# Tuning an antibody against a bacterial mobile element protein

The target is a bacterial mobile element protein, or possibly one domain of it, and the binder is an antibody Fv. Every structure and binding effect here comes from computation, not experiment.

Target sequence: MTPEPATYLEYRFPAEVISHAVWLYHLFGLSFRDVELILAERGIVVSHESIRQWCLKFGGDFAAKL

Starting design: VH: QVQLQESGPGLVKPSETLSLTCTVSGGSISSSFYVWGWIRQPPGKGLEWIGSILSSGVTNYNPSLKSRVTISVDTSKNQFSLKMNSMTAADTAVYYCARWNPGVLSSSSAKPHLSAAYWGQGTLVTVSS VL: QSALTQPPSVSGAPGQRVAISCTGSSADIGAGNYVHWYQQLPRTAPKLLIYGNSKRPSGVPDRFSGSQSGTSASLVITGLQPEDEADYFCQSIDNSLRAEVFGTGTKVTVL

Folding the sequences together gives this model.
Amino acid sequence: MTPEPATYLEYRFPAEVISHAVWLYHLFGLSFRDVELILAERGIVVSHESIRQWCLKFGGDFAAKL
Amino acid sequence: QVQLQESGPGLVKPSETLSLTCTVSGGSISSSFYVWGWIRQPPGKGLEWIGSILSSGVTNYNPSLKSRVTISVDTSKNQFSLKMNSMTAADTAVYYCARWNPGVLSSSSAKPHLSAAYWGQGTLVTVSS
Amino acid sequence: QSALTQPPSVSGAPGQRVAISCTGSSADIGAGNYVHWYQQLPRTAPKLLIYGNSKRPSGVPDRFSGSQSGTSASLVITGLQPEDEADYFCQSIDNSLRAEVFGTGTKVTVL
Repeated sequence: MTPEPATYLEYRFPAEVISHAVWLYHLFGLSFRDVELILAERGIVVSHESIRQWCLKFGGDFAAKL
Repeated sequence: QVQLQESGPGLVKPSETLSLTCTVSGGSISSSFYVWGWIRQPPGKGLEWIGSILSSGVTNYNPSLKSRVTISVDTSKNQFSLKMNSMTAADTAVYYCARWNPGVLSSSSAKPHLSAAYWGQGTLVTVSS
Repeated sequence: QSALTQPPSVSGAPGQRVAISCTGSSADIGAGNYVHWYQQLPRTAPKLLIYGNSKRPSGVPDRFSGSQSGTSASLVITGLQPEDEADYFCQSIDNSLRAEVFGTGTKVTVL
């Protein structure tokens, strides 16, 4: 089996969606699973693990790049 | 076009609870990423954020007010509300409801912003015996 | 106050340039959080004027501009007009408080 990069759907979300998820986590203090459910209400299918990775990667941008 | 309108009593006695409602028209609370909330302005003074709520019912409050503030949402009525306990003369202000629009400025940065793009007309609440 | 500090007032003649400072801290503007600006005409609700440091909503004239550097932001009005006489507030997010914060407000007077 040949390893594949992350699926296009998980990798290519609009910056607005990623930013909104990071914003909900940091400012409203929501769990990653709660963020997953809020996004699903808008038809955005992404796992809470992907949201966790976004928050790790972009949390400095939201909280400050120092 | 989304419109917000505050309603509630203009006069509250000291130590009593303020109760305000914001009615949303021209858009739905339940169908968006928008953030809903309350801001106040004492006469001749600046703006103070009170707190915010999501359509899911999740809240975030100004830490200086958190102990006496409750914000709730009723999506079936397309309304959200403010209750503030233990009112004093210092709480006399114009109270605004508002909608914050989240967004980003660049596809290369996920840095969010949250701007209060829509405001109600405001309602004066006077705390007096 | 400790959140965002603005001069209480600035003034200018019609056609002149005025600038309004908004000074924050390492917890808000200095943390890289965006600055938004609101115009409040007498006896009216605030209106969003600038968002994301420098972006203008539709219908806001290009004589209004915003910028940010370090822990501070600035709103500039060029070609000052009588209808620009209002109160102006900056706003950002304070990360340590997990709270939205407003500036102290600046009254612009057109002479």

At the outset, the model cannot place the antibody on the target with confidence. Heavy and light chain residues carry the prefixes H: and L: and are numbered sequentially along each chain. Residues without a prefix, such as H20 or L24, belong to the target.

## Trial 1: H:S109->N/L:N95->S

These substitutions exchange small polar side chains in CDR-H3 and CDR-L3, where neither original residue has a known partner. Introducing them is predicted to keep affinity about the same, so the starting design stays. Neither new residue makes a lasting contact with the target, which may be why so little changes.

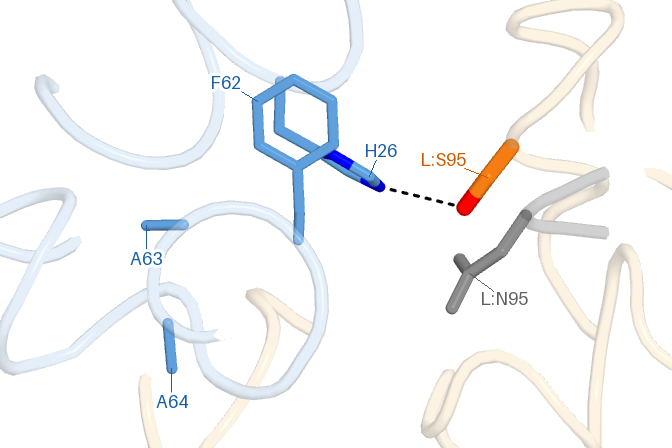
L:N95->S near target H26 and F62, with the old side chain gray, the new one orange and target residues blue. These views use one predicted model apiece and draw its polar contacts as dashes; some don't hold up in repeat predictions, and the text doesn't count them.

## Trial 2: H:V58->I

This substitution adds one carbon to a CDR-H2 valine whose contacts are still unknown. Carrying it, the binder is expected to attach about as firmly as before. The pose remains uncertain, and the substitution is not kept.

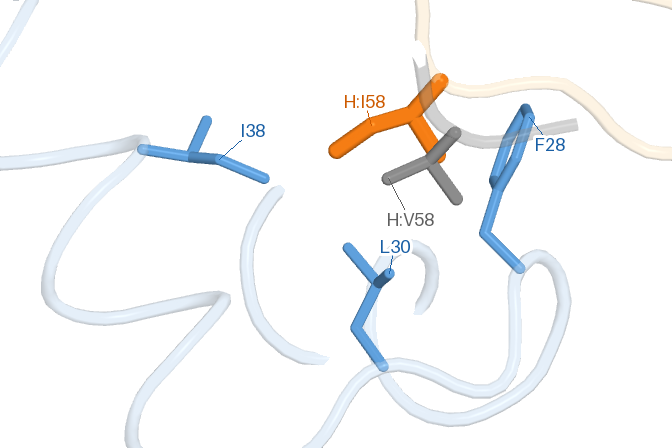
H:V58->I with target F28, L30 and I38.

## Trial 3: H:L54->I/L:N95->I

Isoleucine replaces a CDR-H2 leucine and a CDR-L3 asparagine, neither with established contacts. With both in place, the binder is predicted to bind more tightly, and this becomes the best design so far.

A defined pose now emerges. H:I54 nestles against L24, F28 and I38, a hydrophobic patch on the target's helices, while L:I95 rests on F62. Both offer nonpolar surface to nonpolar partners, which plausibly helps, but this trial cannot divide the credit.

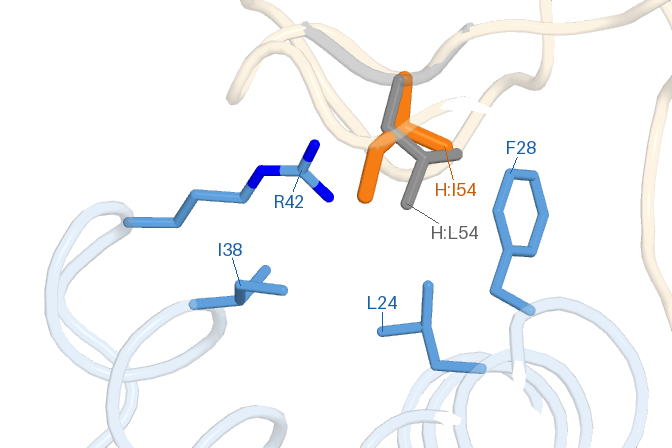
H:L54->I with target L24, F28, I38 and R42.

## Trial 4: H:Y34->R

In CDR-H1, H:Y34 only grazes H20. Introducing arginine lowers predicted affinity, and the substitution is dropped. The pose becomes uncertain again. So faint a contact hardly explains this, though the aromatic ring may support its own loop in a way that a flexible, charged chain cannot.

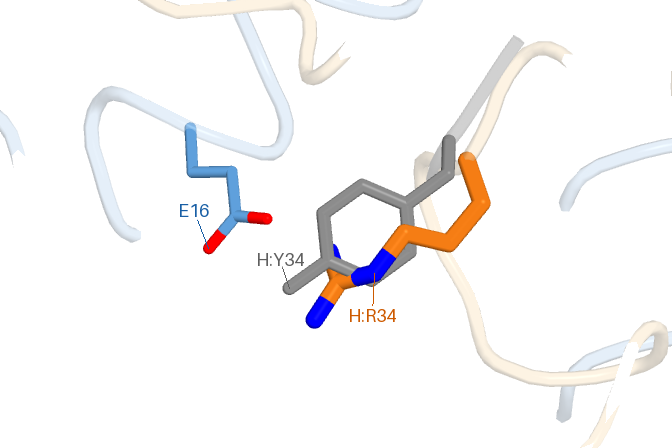
H:Y34->R with target E16.

## Trial 5: H:V104->H/L:I93->V

H:V104 in CDR-H3 brushes A15 and S19, and L:I93 in CDR-L3 leans on L27. Carrying histidine and valine in their places, the binder should attach with about equal firmness, according to the model. Neither is kept.

The histidine finds no steady partner, while the valine retains L27 and adds W23. Nearby, H:L105 picks up I18 and F58. Extra contacts evidently need not add up to a better design.

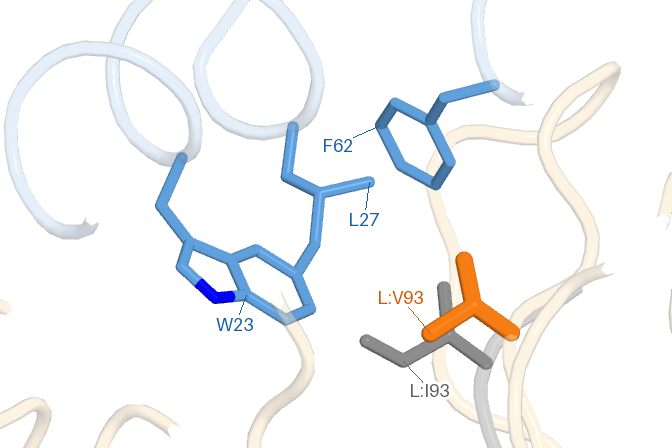
L:I93->V with target W23, L27 and F62.

## Trial 6: L:I95->T

L:I95 lies against the ring of F62. Once threonine takes its place, the binder is predicted to bind much as before, and isoleucine stays.

The smaller, more polar threonine only skims F62. Since that costs little, close packing here seems dispensable, which hints that H:I54 mattered more in trial 3.

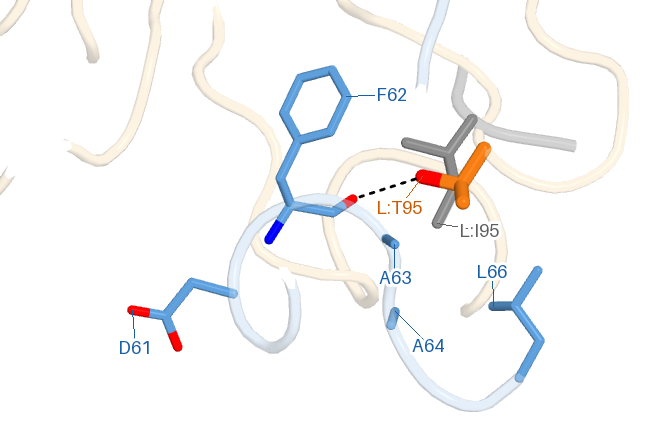
L:I95->T with target D61, F62 and L66.

## Trial 7: L:R98->V

L:R98 in CDR-L3 hydrogen bonds to the backbone of H26 and lies along L27. Introducing valine reduces computed affinity, so the arginine remains.

The variant has no reliable pose. H26 sits near the end of a helix, where backbone carbonyls tend to be available to a donor such as arginine. Valine probably falls short in both reach and hydrogen bonding.

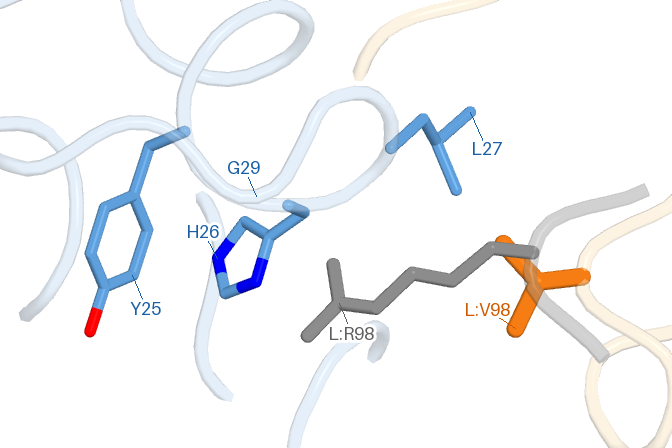
L:R98->V with target Y25, H26, L27 and G29.

## Trial 8: H:I54->L/L:E100->P

H:I54, which contacts L24, F28 and I38, returns to leucine, and L:E100, which just reaches L27 from CDR-L3, becomes proline. Carrying both, the binder is expected to attach less firmly, and the pair is discarded.

The model no longer settles on a pose. Leucine branches farther from the backbone than isoleucine and may fit the patch less well, consistent with trial 3. Proline could equally be distorting CDR-L3.

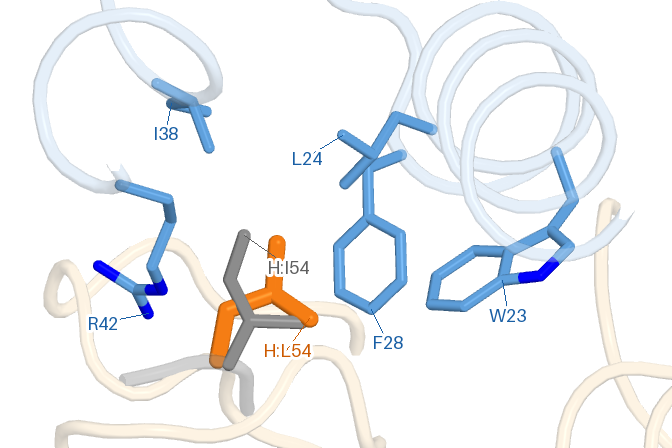
H:I54->L with target W23, L24, F28, I38 and R42.

## Trial 9: H:S32->G

H:S32 in CDR-H1 hydrogen bonds to R42 through its backbone. Once it becomes glycine, the binder is predicted to bind more tightly, making this the best design so far.

The same bond persists, so the contacts do not explain the gain. Glycine allows backbone angles that serine disfavors, and it may let the loop meet R42 with less strain.

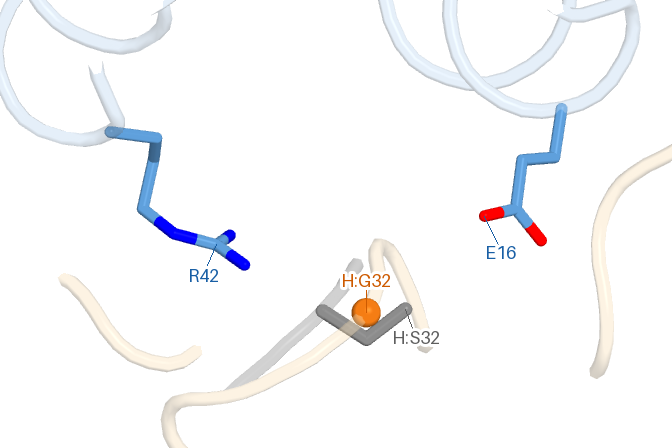
H:S32->G with target E16 and R42.

## Trial 10: H:T59->L/L:R98->Y

H:T59 in CDR-H2 makes glancing contact with F28. L:R98 now hydrogen bonds to the backbones of both Y25 and H26 and rests against L27 and G29. Introducing leucine and tyrosine lowers predicted affinity sharply, and neither is kept.

The pose is no longer dependable. As in trial 7, losing the arginine is a likely cause, since tyrosine cannot reproduce its several hydrogen bond donors. The leucine may share the blame.

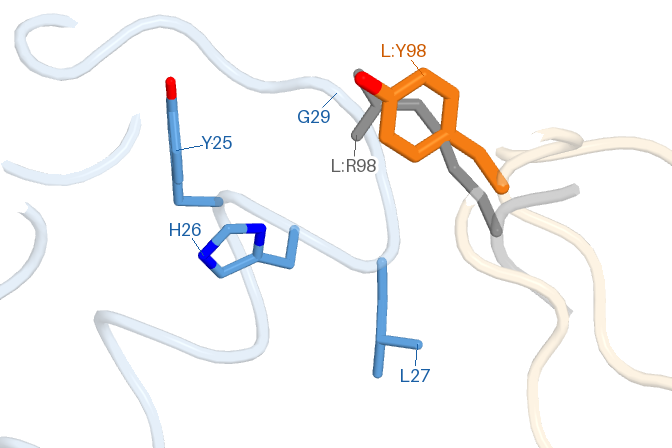
L:R98->Y with target Y25, H26, L27 and G29.

## Trial 11: H:P102->R

H:P102 in CDR-H3 lightly touches E16, S19 and H20. Carrying arginine here, the binder is expected to attach far less firmly, so proline stays.

Although E16 offers an opposite charge, no convincing pose forms. Proline may hold the long loop in shape, or there may be too little room for arginine beside the target helix.

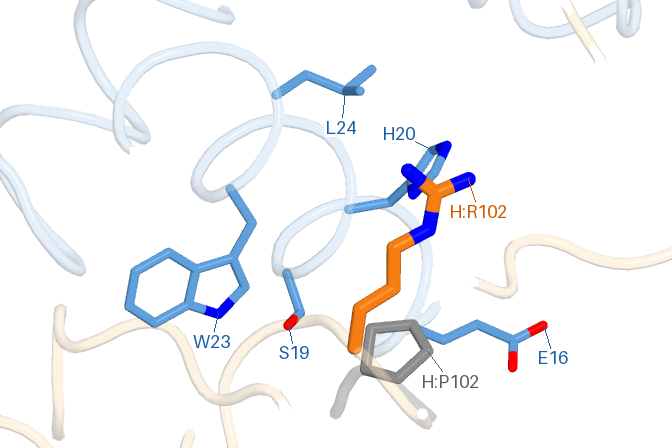
H:P102->R with target E16, S19, H20, W23 and L24.

## Trial 12: H:V35->A

H:V35 in CDR-H1 sits against F28. Once it is trimmed to alanine, the binder is predicted to bind more tightly, and this becomes the best design so far.

The alanine contacts W23 instead, and H:I54 and H:P102 also gain that tryptophan. Meanwhile L:I93 loses its contact with W23, and the backbone hydrogen bonds from H:S30 to R42 and H:F33 to H20 disappear. The smaller side chain seems to let the bulky ring settle among the heavy chain loops, outweighing those losses.

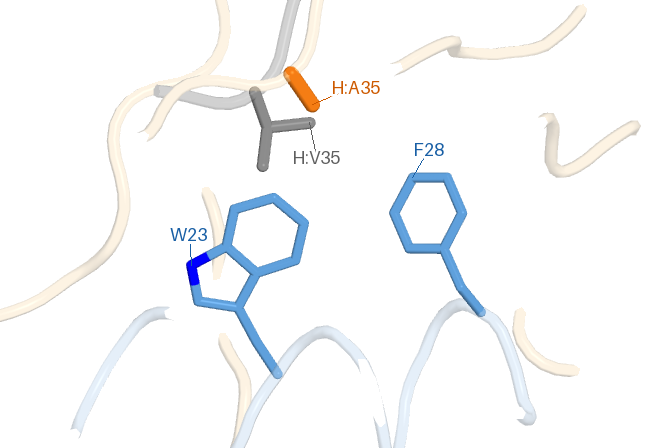
H:V35->A with target W23 and F28.

## Trial 13: H:S56->D/H:L105->F

H:S56 in CDR-H2 sits at the fringe of I38 and E41, while H:L105 in CDR-H3 fits against I18, S19 and F58. Introducing aspartate and phenylalanine cuts predicted affinity steeply, and both are dropped.

The aspartate forms a salt bridge with R42, and H:S55 gains a hydrogen bond to it, but the new negative charge also lies close to E41. The phenylalanine touches A15 and S19, giving up I18 and F58, and H:P102 loses W23. Charge repulsion, poorer packing or both could be responsible.

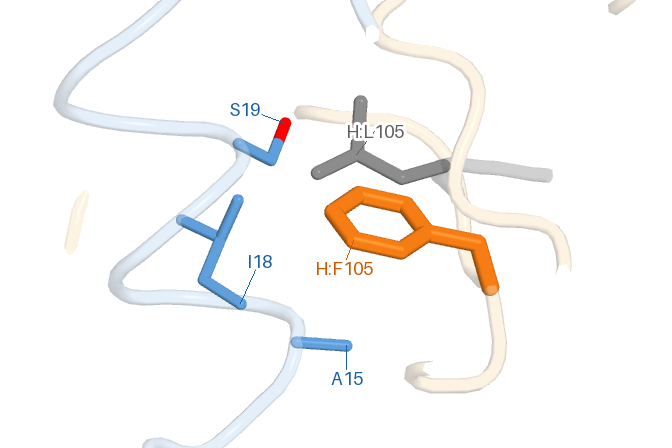
H:L105->F with target A15, I18 and S19.

## Trial 14: H:S115->Y

H:S115 in CDR-H3 has no consistent contact with the target. Carrying tyrosine there, the binder is expected to attach more firmly, giving a new best design so far.

The tyrosine has no steady target partner either. However, H:K111 and H:P112 now meet F62, while H:A110 lets go of F58 and L:I95 of H26. The effect is probably indirect, with the ring nudging CDR-H3 into a more suitable shape.

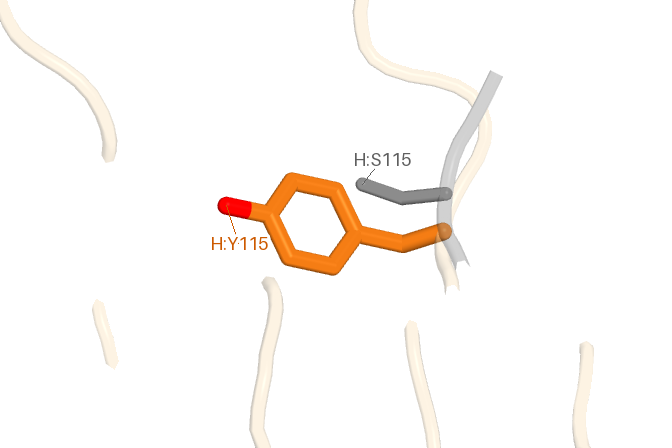
H:S115->Y, with no target residue close enough to be drawn.

## Trial 15: H:I54->R

H:I54 is surrounded by W23, L24, F28 and I38. Once arginine replaces it, the binder is predicted to bind far more loosely, so isoleucine is retained. The model loses confidence in the pose, probably because a long, charged side chain is costly to bury in this hydrophobic patch.

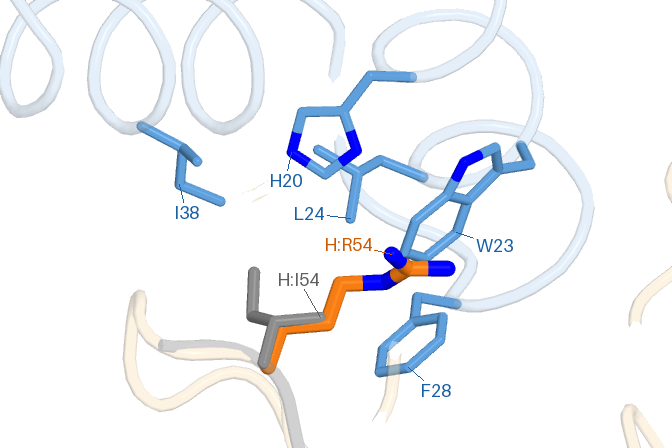
H:I54->R with target H20, W23, L24, F28 and I38.

## The final design

The best design overall comes from trial 14 and carries H:S32->G/H:V35->A/H:L54->I/H:S115->Y/L:N95->I. It is predicted to bind far better than the start, with a confidently modelled interface.

Final sequence: VH: QVQLQESGPGLVKPSETLSLTCTVSGGSISSGFYAWGWIRQPPGKGLEWIGSIISSGVTNYNPSLKSRVTISVDTSKNQFSLKMNSMTAADTAVYYCARWNPGVLSSSSAKPHLYAAYWGQGTLVTVSS VL: QSALTQPPSVSGAPGQRVAISCTGSSADIGAGNYVHWYQQLPRTAPKLLIYGNSKRPSGVPDRFSGSQSGTSASLVITGLQPEDEADYFCQSIDISLRAEVFGTGTKVTVL

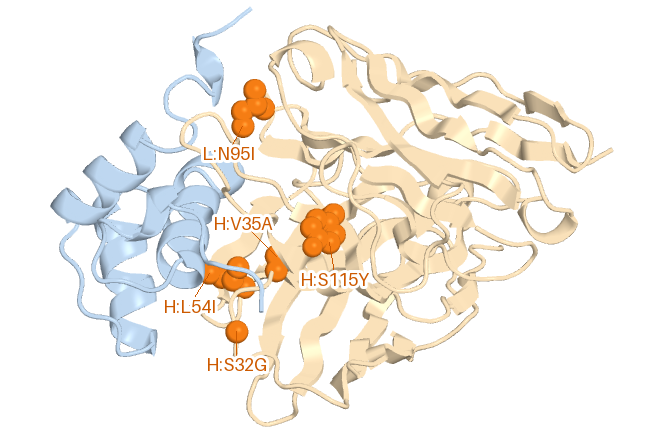
The final complex, with the target pale blue, the binder pale orange and side chains that differ from the start as orange spheres.

## What this target wants

The predictions favor compact hydrophobic side chains around W23, L24, L27, F28 and I38. Isoleucine suits H:54, and alanine at H:35 appears to leave room for W23. H:P102, H:P112, H:L114 and L:I93 complete the cover over W23 and L27. On either side, H:F33 lies against V17, H20 and I44, and H:L105 against V22 and F58. F62 meets CDR-H3 and the light chain, where L:95 accepts isoleucine or threonine.

Around this core, the models favor polar anchors: arginine at L:98 for the backbone of H26, H:N60 for the backbone of L27, H:K111 for D61, and the CDR-H1 backbone for R42. Glycine at H:32 and tyrosine at H:115 are also preferred, probably for their effect on loop shape.

The predictions argue against arginine at H:34, H:54 or H:102, and against giving up L:R98. An acid near E41 and an aromatic ring at H:105 also call for caution, though they were tested only together.